The site on this HTH hxlR-type domain-containing protein from Bacteroidota poses a mixed chemical problem. Hydrophobic side chains on its helices lie among charged groups and polar loops, so a binder must cover greasy surface while finding partners for the polar atoms it buries.

Target sequence: MYGAVLKIIEMGTTTQIEPKINVRDNRSSCPISTSLEILGDNWSLILIRDLFLERTTFTDFSNSLENISSNILSDRINKLQNFNLINYRLHPNNRKVKQYYLTEAGIELYPVIYDLLIWGTKHLDMKFHPRLNDWYINNKNKNREDSIRCSILGYKKFKSVLLNY

Starting nanobody: QVQLVESGGGLVQPGGSLRLSCVASGFTISGIAMNWFRQAPGKEREFVAGVIDSYGFTYYADSVKGRFTVSRDDAKNTVYLQMNSLKPEDTGVYYCKRNEIPFEPALWGQGTQVTVSS

Co-folded model of the target and the binder:
């Protein structure tokens, strides 16, 4: 039973209340440590990044630049789904295919991914993907909060199209 | 180098057809949603059609639904827009776009002109 958690939909607002995610075998009561029980592997945040890239199918995720194996991909999709960060619908053109999408909790990870990108660009001594430089040039003069808000709204618009098809 | 190049535009009479192509270079479109936009003189760019995945999930602006068909050929790294029953209000520059995403800017082609006039 979800208890007193209510889905509150106000006219003209996007605010919703979702059930809290339960992590049973967390190492401590620290929220950072507990979040890493979900996200603290090489793939989970990459999959969330790819969902923000509007990739939706297992096949799409398998074509990522990081070359995730199908066994790892399957495991990580199941993990993210079990922790209510992603969900799916059946593809309208092939009912054997799942189209995955971010939940509200999953969408709220965008600022974490954004800040990780900014931190990495600033502090890592490495050859970055050529398209990262293009992104940086186009976004270096944007306010952080505006950039995040626009990207989240863009994804929510895509999600609405996907789910209302 | 990363780019999108549109082709296939031209002058056509009302009721006619055109097929636009968009060839991607420097990245593979496989697994990436691809879109068409258009811009009429004096107006802002507007969404026309999109194809989300290799399974053919497509969506359209109401103004073109039933007349336009978007498709993709991932082996050729190409997106198509078949435009039928063209109207004067379809006149504009048609752009191929990959949407802005958290880590990469929106990628636009240079555009191809479509003119529908009698």
């Amino acid at each position: 039973m979800y208890g007193a958690v209510l889905k509150i939909i106000e006219m003209g607002t996007t605010t919703q209340i979702e059930p809290k995610i339960n992590v049973r075998d967390n190492r401590s009561s620290c929220p950072i440590s507990t979040s890493l029980e979900i996200l603290g592997d090489n793939w989970s945040l990459i999959l969330i990044r790819d969902l923000f890239l509007e990739r939706t199918t297992f096949t799409d995720f398998s074509n990522s630049l990081e070359n995730i194996s199908s066994n790892i991909l399957s495991d990580r999709i199941n993990k993210l789904q079990n922790f209510n960060l992603i969900n799916y619908r059946l593809h309208p053109n092939n009912r054997k295919v799942k189209q995955y999408y971010l939940t509200e909790a999953g969408i709220e990870l965008y600022p974490v991914i954004y800040d990780l990108l900014i931190w990495g660009t600033k502090h890592l001594d490495m050859k970055f993907h050529p398209r990262l430089n293009d992104w940086y040039i186009n976004n270096k003069n944007k306010n952080r909060e505006d950039s995040i808000r626009c990207s989240i709204l863009g994804y929510k618009k895509f999600k609405s199209v996907l789910l209302n098809y | 180098q990363v780019q999108l190049v549109e082709s296939g535009g031209g002058l056509v009479q009302p009721g006619g057809s055109l097929r636009l192509s968009c060839v991607a270079s420097g990245f593979t479109i496989s697994g990436i949603a691809m879109n068409w936009f258009r811009q009429a003189p004096g107006k802002e760019r507007e969404f026309v059609a999109g194809v989300i995945d290799s399974y053919g999930f497509t969506y359209y602006a109401d103004s073109v639904k039933g007349r336009f068909t978007v498709s993709r050929d991932d082996a050729k790294n190409t997106v198509y827009l078949q435009m039928n029953s063209l109207k004067p209000e379809d006149t504009g520059v048609y752009y191929c776009k990959r949407n802005e995403i958290p880590f990469e800017p929106a990628l636009w082609g240079q555009g191809t002109q479509v003119t529908v006039s009698s």

All structures and outcomes here are computed predictions, untested by experiment. Numbering runs sequentially along each chain, without an antibody scheme. Each design mutates the template, meaning the best design so far.

## Design 1: D53N, G56L

If D53N and G56L are introduced into CDR2, binding is predicted to weaken greatly. In the template, D53 hydrogen-bonds to target H91 and Q99, and the G56 backbone to target N93. The mutant has no reliable placement. The lost charge may matter, or leucine may resist a backbone shape that glycine allows. Neither mutation is kept.

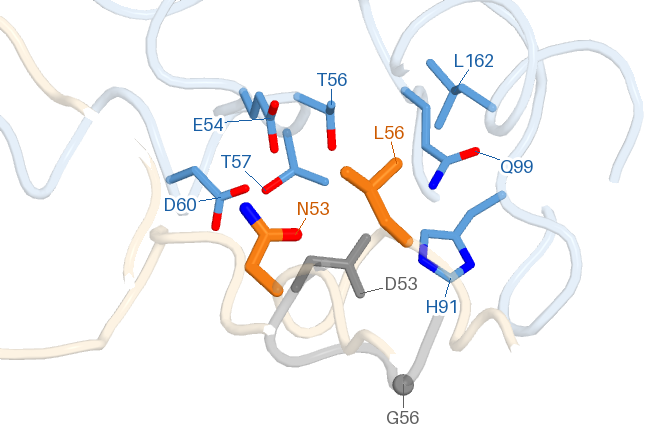
D53N and G56L on the earlier pose, with old side chains gray, new ones orange, and target residues, including H91 and Q99, blue. These views use one predicted model apiece and draw its polar contacts as dashes; the discussion ignores those that don't recur across predictions.

## Design 2: S30R, G56F, F103M

S30R, G56F and F103M presumably make the binder far inferior to the template. Beforehand, S30 in CDR1 hydrogen-bonds to target N63, G56 bonds to target N93, and F103 in CDR3 rests against target I113 and L117. With all three loops altered and no dependable complex, the cause is unclear. The template stands.

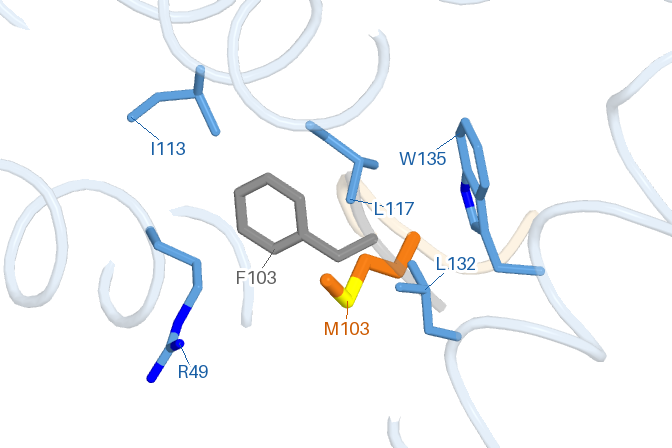
F103M near target I113, L117 and L132.

## Design 3: S30A, A33P

With S30A and A33P in CDR1, the binder is expected to bind more tightly. A30 gives up the hydrogen bond to target N63 and only grazes target R55, while P33 settles against target E54, which alanine hardly reached. Proline may help by filling space and stiffening the loop, though its effect is not isolated. Both mutations enter the template.

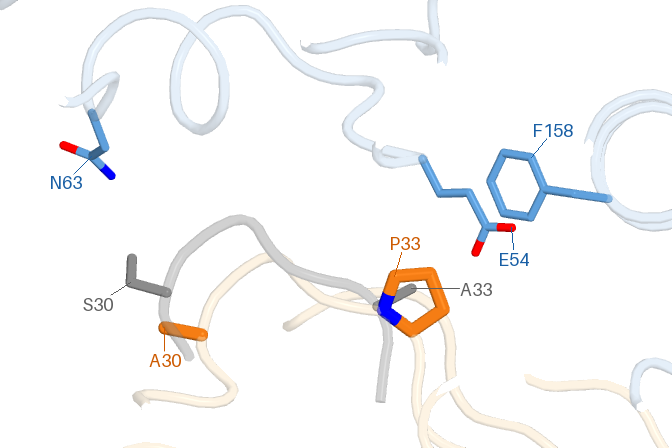
A33P and S30A with target E54, N63 and F158.

## Design 4: P102F, F103T

If CDR3 receives P102F and F103T, predicted binding weakens. Position 102 trades target F52 and Y110 for R49 and L53, while position 103 leaves target I113 and L117 and merely brushes R131. The relocated aromatic ring apparently fails to repay the lost packing, and the pair is dropped.

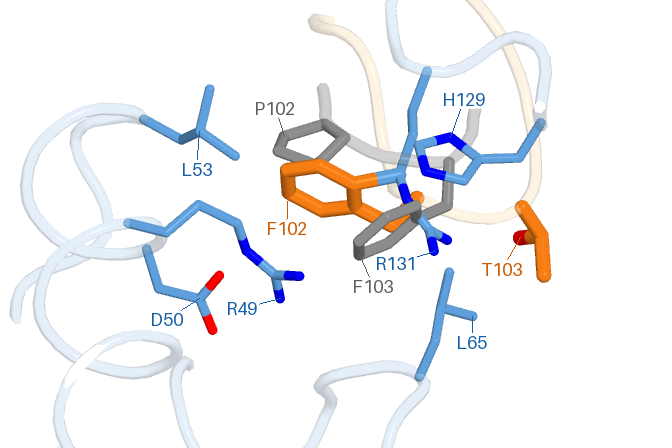
P102F and F103T near target R49, L53 and R131, with the old binder overlaid on the new pose.

## Design 5: I101L, F103H, E104R

I101L, F103H and E104R give a binder predicted to be much poorer than the template, with no trustworthy pose. In the template's CDR3, I101 touches target L53, F103 covers hydrophobic surface, and E104 forms a salt bridge with target R131. Charge reversal could turn that attraction into repulsion, although the other mutations may contribute. None is retained.

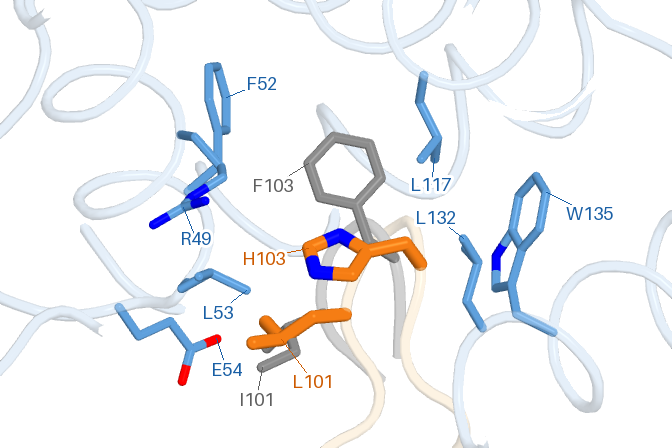
F103H and I101L near target L53 and L117.

## Design 6: F27Y, G31N, I32V

With F27Y, G31N and I32V, the binder is expected to bind about as tightly. These CDR1 residues are peripheral before and after: position 27 makes no lasting contact, and positions 31 and 32 skim the target around R55. Binder R98 loses its proximity to the like-charged target R131, without evident net benefit. The template is unchanged.

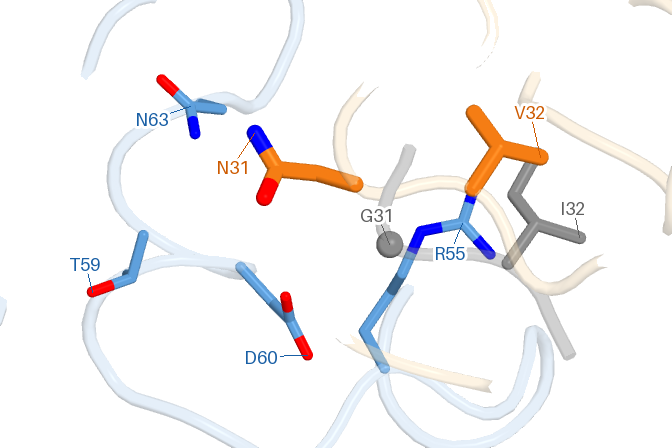
G31N and I32V beside target R55 and D60.

## Design 7: D53S, G56Q, P105T

If D53S, G56Q and P105T are introduced, modelled binding falls sharply. The original residues hydrogen-bond to target H91, Q99 and N93 from CDR2 and lean on target W135 from CDR3. No convincing complex emerges, so the template stays. As in design 1, positions 53 and 56 change together, suggesting that this turn is sensitive.

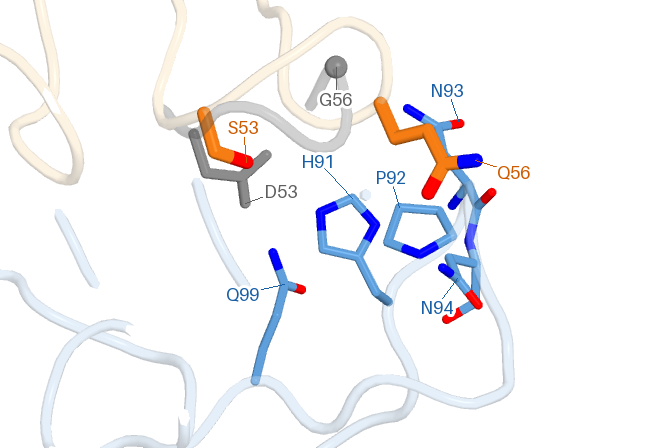
D53S and G56Q on the earlier pose, near target H91, N93 and Q99.

## Design 8: Y59I, E100R

Y59I and E100R presumably make the binder superior to the template. I59 in CDR2 preserves tyrosine's contact with target V161. In CDR3, E100 had no steady partner, whereas R100 lies against target L53, plausibly using its long hydrocarbon stem. Binder P102 also gains target L53, D53 loses its bond to target Q99, and R98 is no longer close to target R131. Both mutations are carried forward.

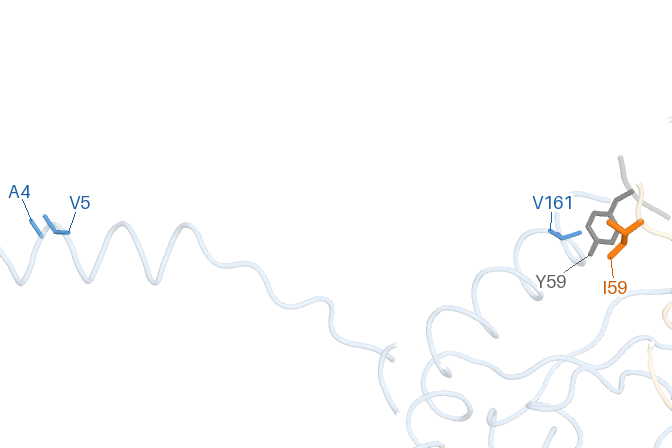
Y59I with target A4, V5 and V161.

## Design 9: D53G, P102E

With D53G and P102E, the binder is expected to bind far less tightly, and cannot be placed reliably. Glycine removes the side chain that bonds to target H91 and touches T57. Glutamate puts a charge where proline nestles among target R49, L53 and L65. Either could be costly, and both are discarded.

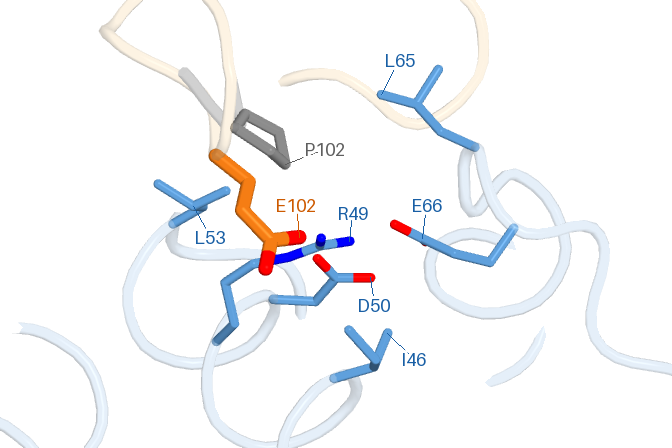
P102E on the earlier pose, among target R49, D50, L53 and L65.

## Design 10: Y55F, F57W, N99L

If Y55F, F57W and N99L are introduced, binding is predicted to weaken severely. Y55F removes the hydroxyl suited to bonding with target T59, and N99L the amide that pairs with target E54. Tryptophan may crowd the place F57 occupies against target P92, L162 and Y165. Without a credible pose these remain inferences, and the template holds.

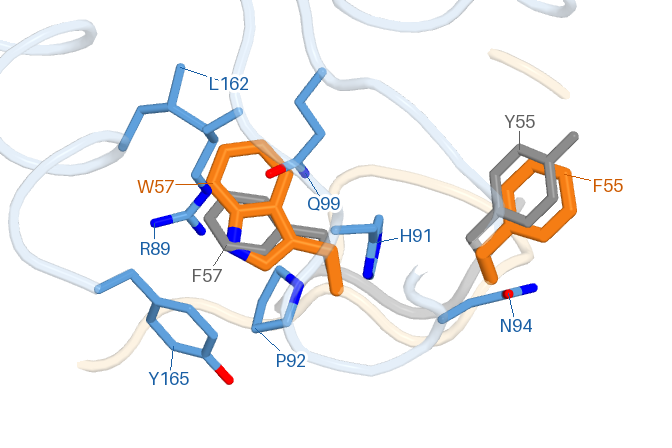
F57W and Y55F near target H91, P92, L162 and Y165.

## Design 11: I52V, F103T, P105G

I52V, F103T and P105G yield a binder predicted to surpass the template. V52 keeps the contact with target F158. T103 surrenders phenylalanine's packing and backbone bond with target L132, but G105 gains a backbone-to-backbone hydrogen bond with target R131, which proline only grazed. Binder I59 now reaches target F158, and R100 target W135.

Glycine's flexibility may let CDR3 reseat. F103T also appeared in the weaker design 4, so its own value is unresolved. All three join the template.

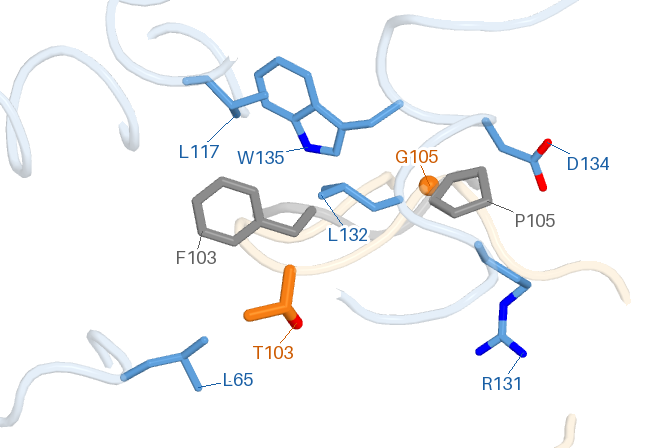
F103T and P105G near target R131, L132 and W135.

## Design 12: Y55M, R100M

With Y55M and R100M, the binder is expected to bind less tightly. The methionines preserve much of the packing, M55 on target H91 and V97, and M100 on target L53 and W135. However, the hydrogen bonds to target T59 and the W135 backbone vanish, as do backbone bonds from binder I101 and G105. Hydrophobic contact alone seems insufficient, and neither mutation is kept.

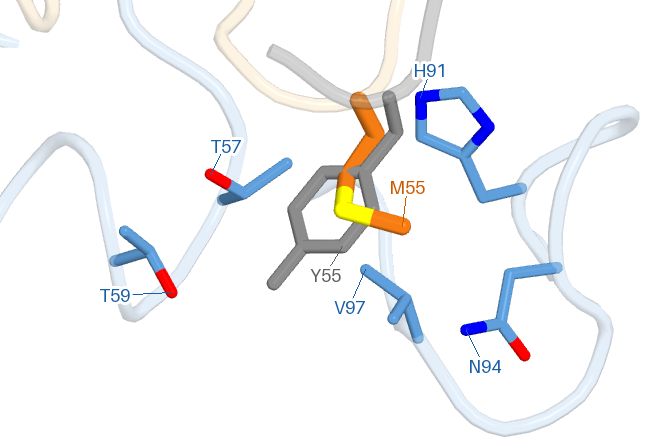
Y55M among target T59, H91, N94 and V97.

## Design 13: R100Y, G105D

If R100Y and G105D enter CDR3, computed binding weakens. The pose shifts: Y100 engages target H129 and R131 in place of L53 and W135, while D105 meets target W135 and lacks glycine's bond to R131. Binder I101, P102 and E104 also lose contacts, which probably outweighs the gains. The template remains.

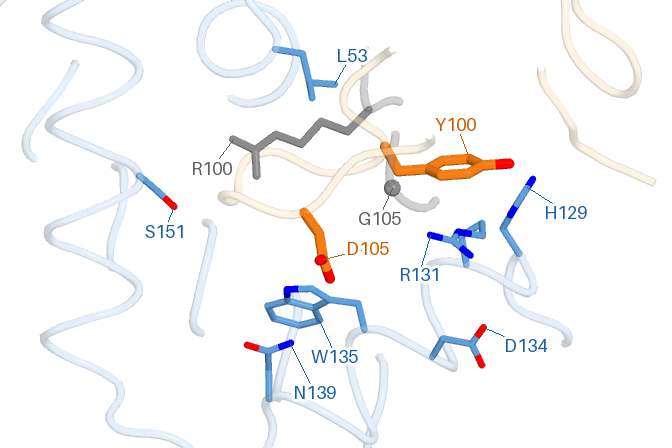
R100Y and G105D with target L53, H129, R131 and W135.

## Design 14: G31K, D53S, G56A

G31K, D53S and G56A presumably leave the binder far below the template. There, the backbones of G31 and G56 bond to target R55 and N93 respectively, and D53 bonds to target H91. The mutant finds no dependable pose and is dropped. Even small replacements may upset the CDR2 turn, though lysine could share the blame.

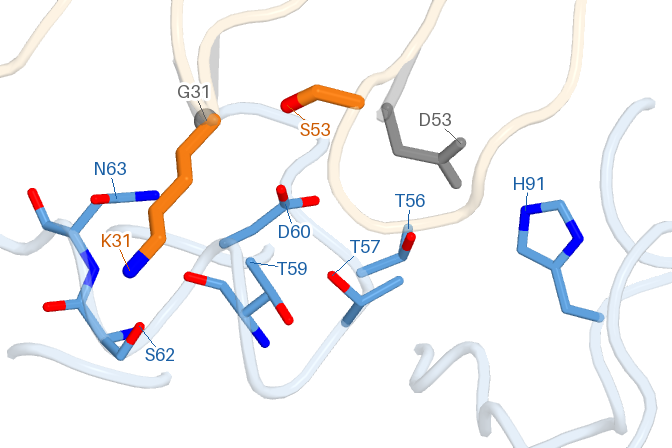
D53S and G31K on the earlier pose, near target T57, D60 and H91.

## Design 15: G31L, R100S

With G31L and R100S, the binder is expected to bind much less tightly. L31 keeps the backbone bond to target R55 and adds contact with N63, but S100 scarcely reaches target L53 and loses W135. The pose shifts, and binder I59, I101 and E104 shed contacts. Losing arginine is the likelier cause, though it is not tested alone. Both mutations are rejected.

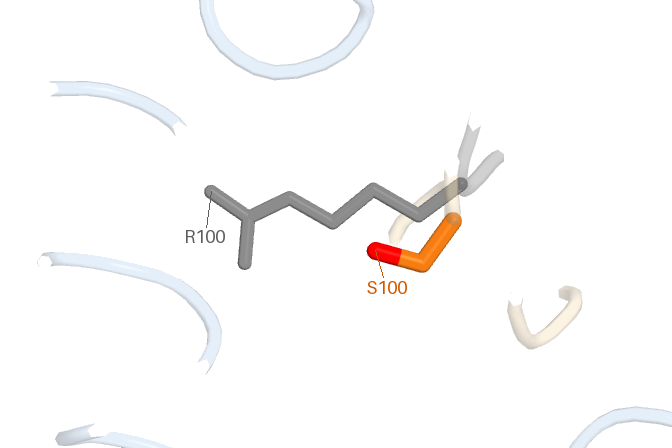
R100S with the old binder overlaid on the new pose and no target residue near enough to draw.

## What the target wants

The best overall is design 11, predicted to be far better than the start. It carries S30A, A33P, I52V, Y59I, E100R, F103T and P105G.

Final sequence: QVQLVESGGGLVQPGGSLRLSCVASGFTIAGIPMNWFRQAPGKEREFVAGVVDSYGFTIYADSVKGRFTVSRDDAKNTVYLQMNSLKPEDTGVYYCKRNRIPTEGALWGQGTQVTVSS

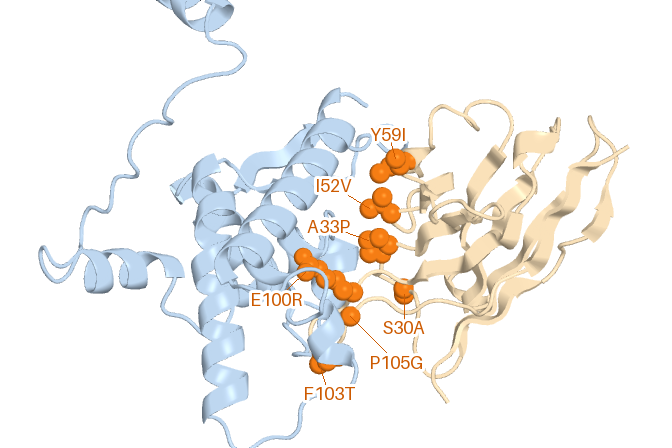
The final complex, with the target pale blue, the binder pale orange and side chains that differ from the start as orange spheres.

The predictions favor a CDR2 that retains D53, Y55 and G56 for hydrogen bonds to target H91, T59 and N93. Around them, hydrophobic V52, F57 and I59 cover target F158, V161, L162 and Y165. In CDR1, they favor A30 together with P33, whose ring meets target E54.

In CDR3, the favored arrangement has arginine at 100, combining packing on target L53 and W135 with hydrogen bonding. Compact P102 sits against target L53 and L65, while acidic E104 and flexible G105 engage target R131.

The predictions argue against disturbing the CDR2 turn, exchanging hydrogen-bonding side chains for purely hydrophobic ones at 55, 99 or 100, shortening R100, charging position 102 or reversing the charge at 104. Because every design combines mutations, each single-position preference remains an inference.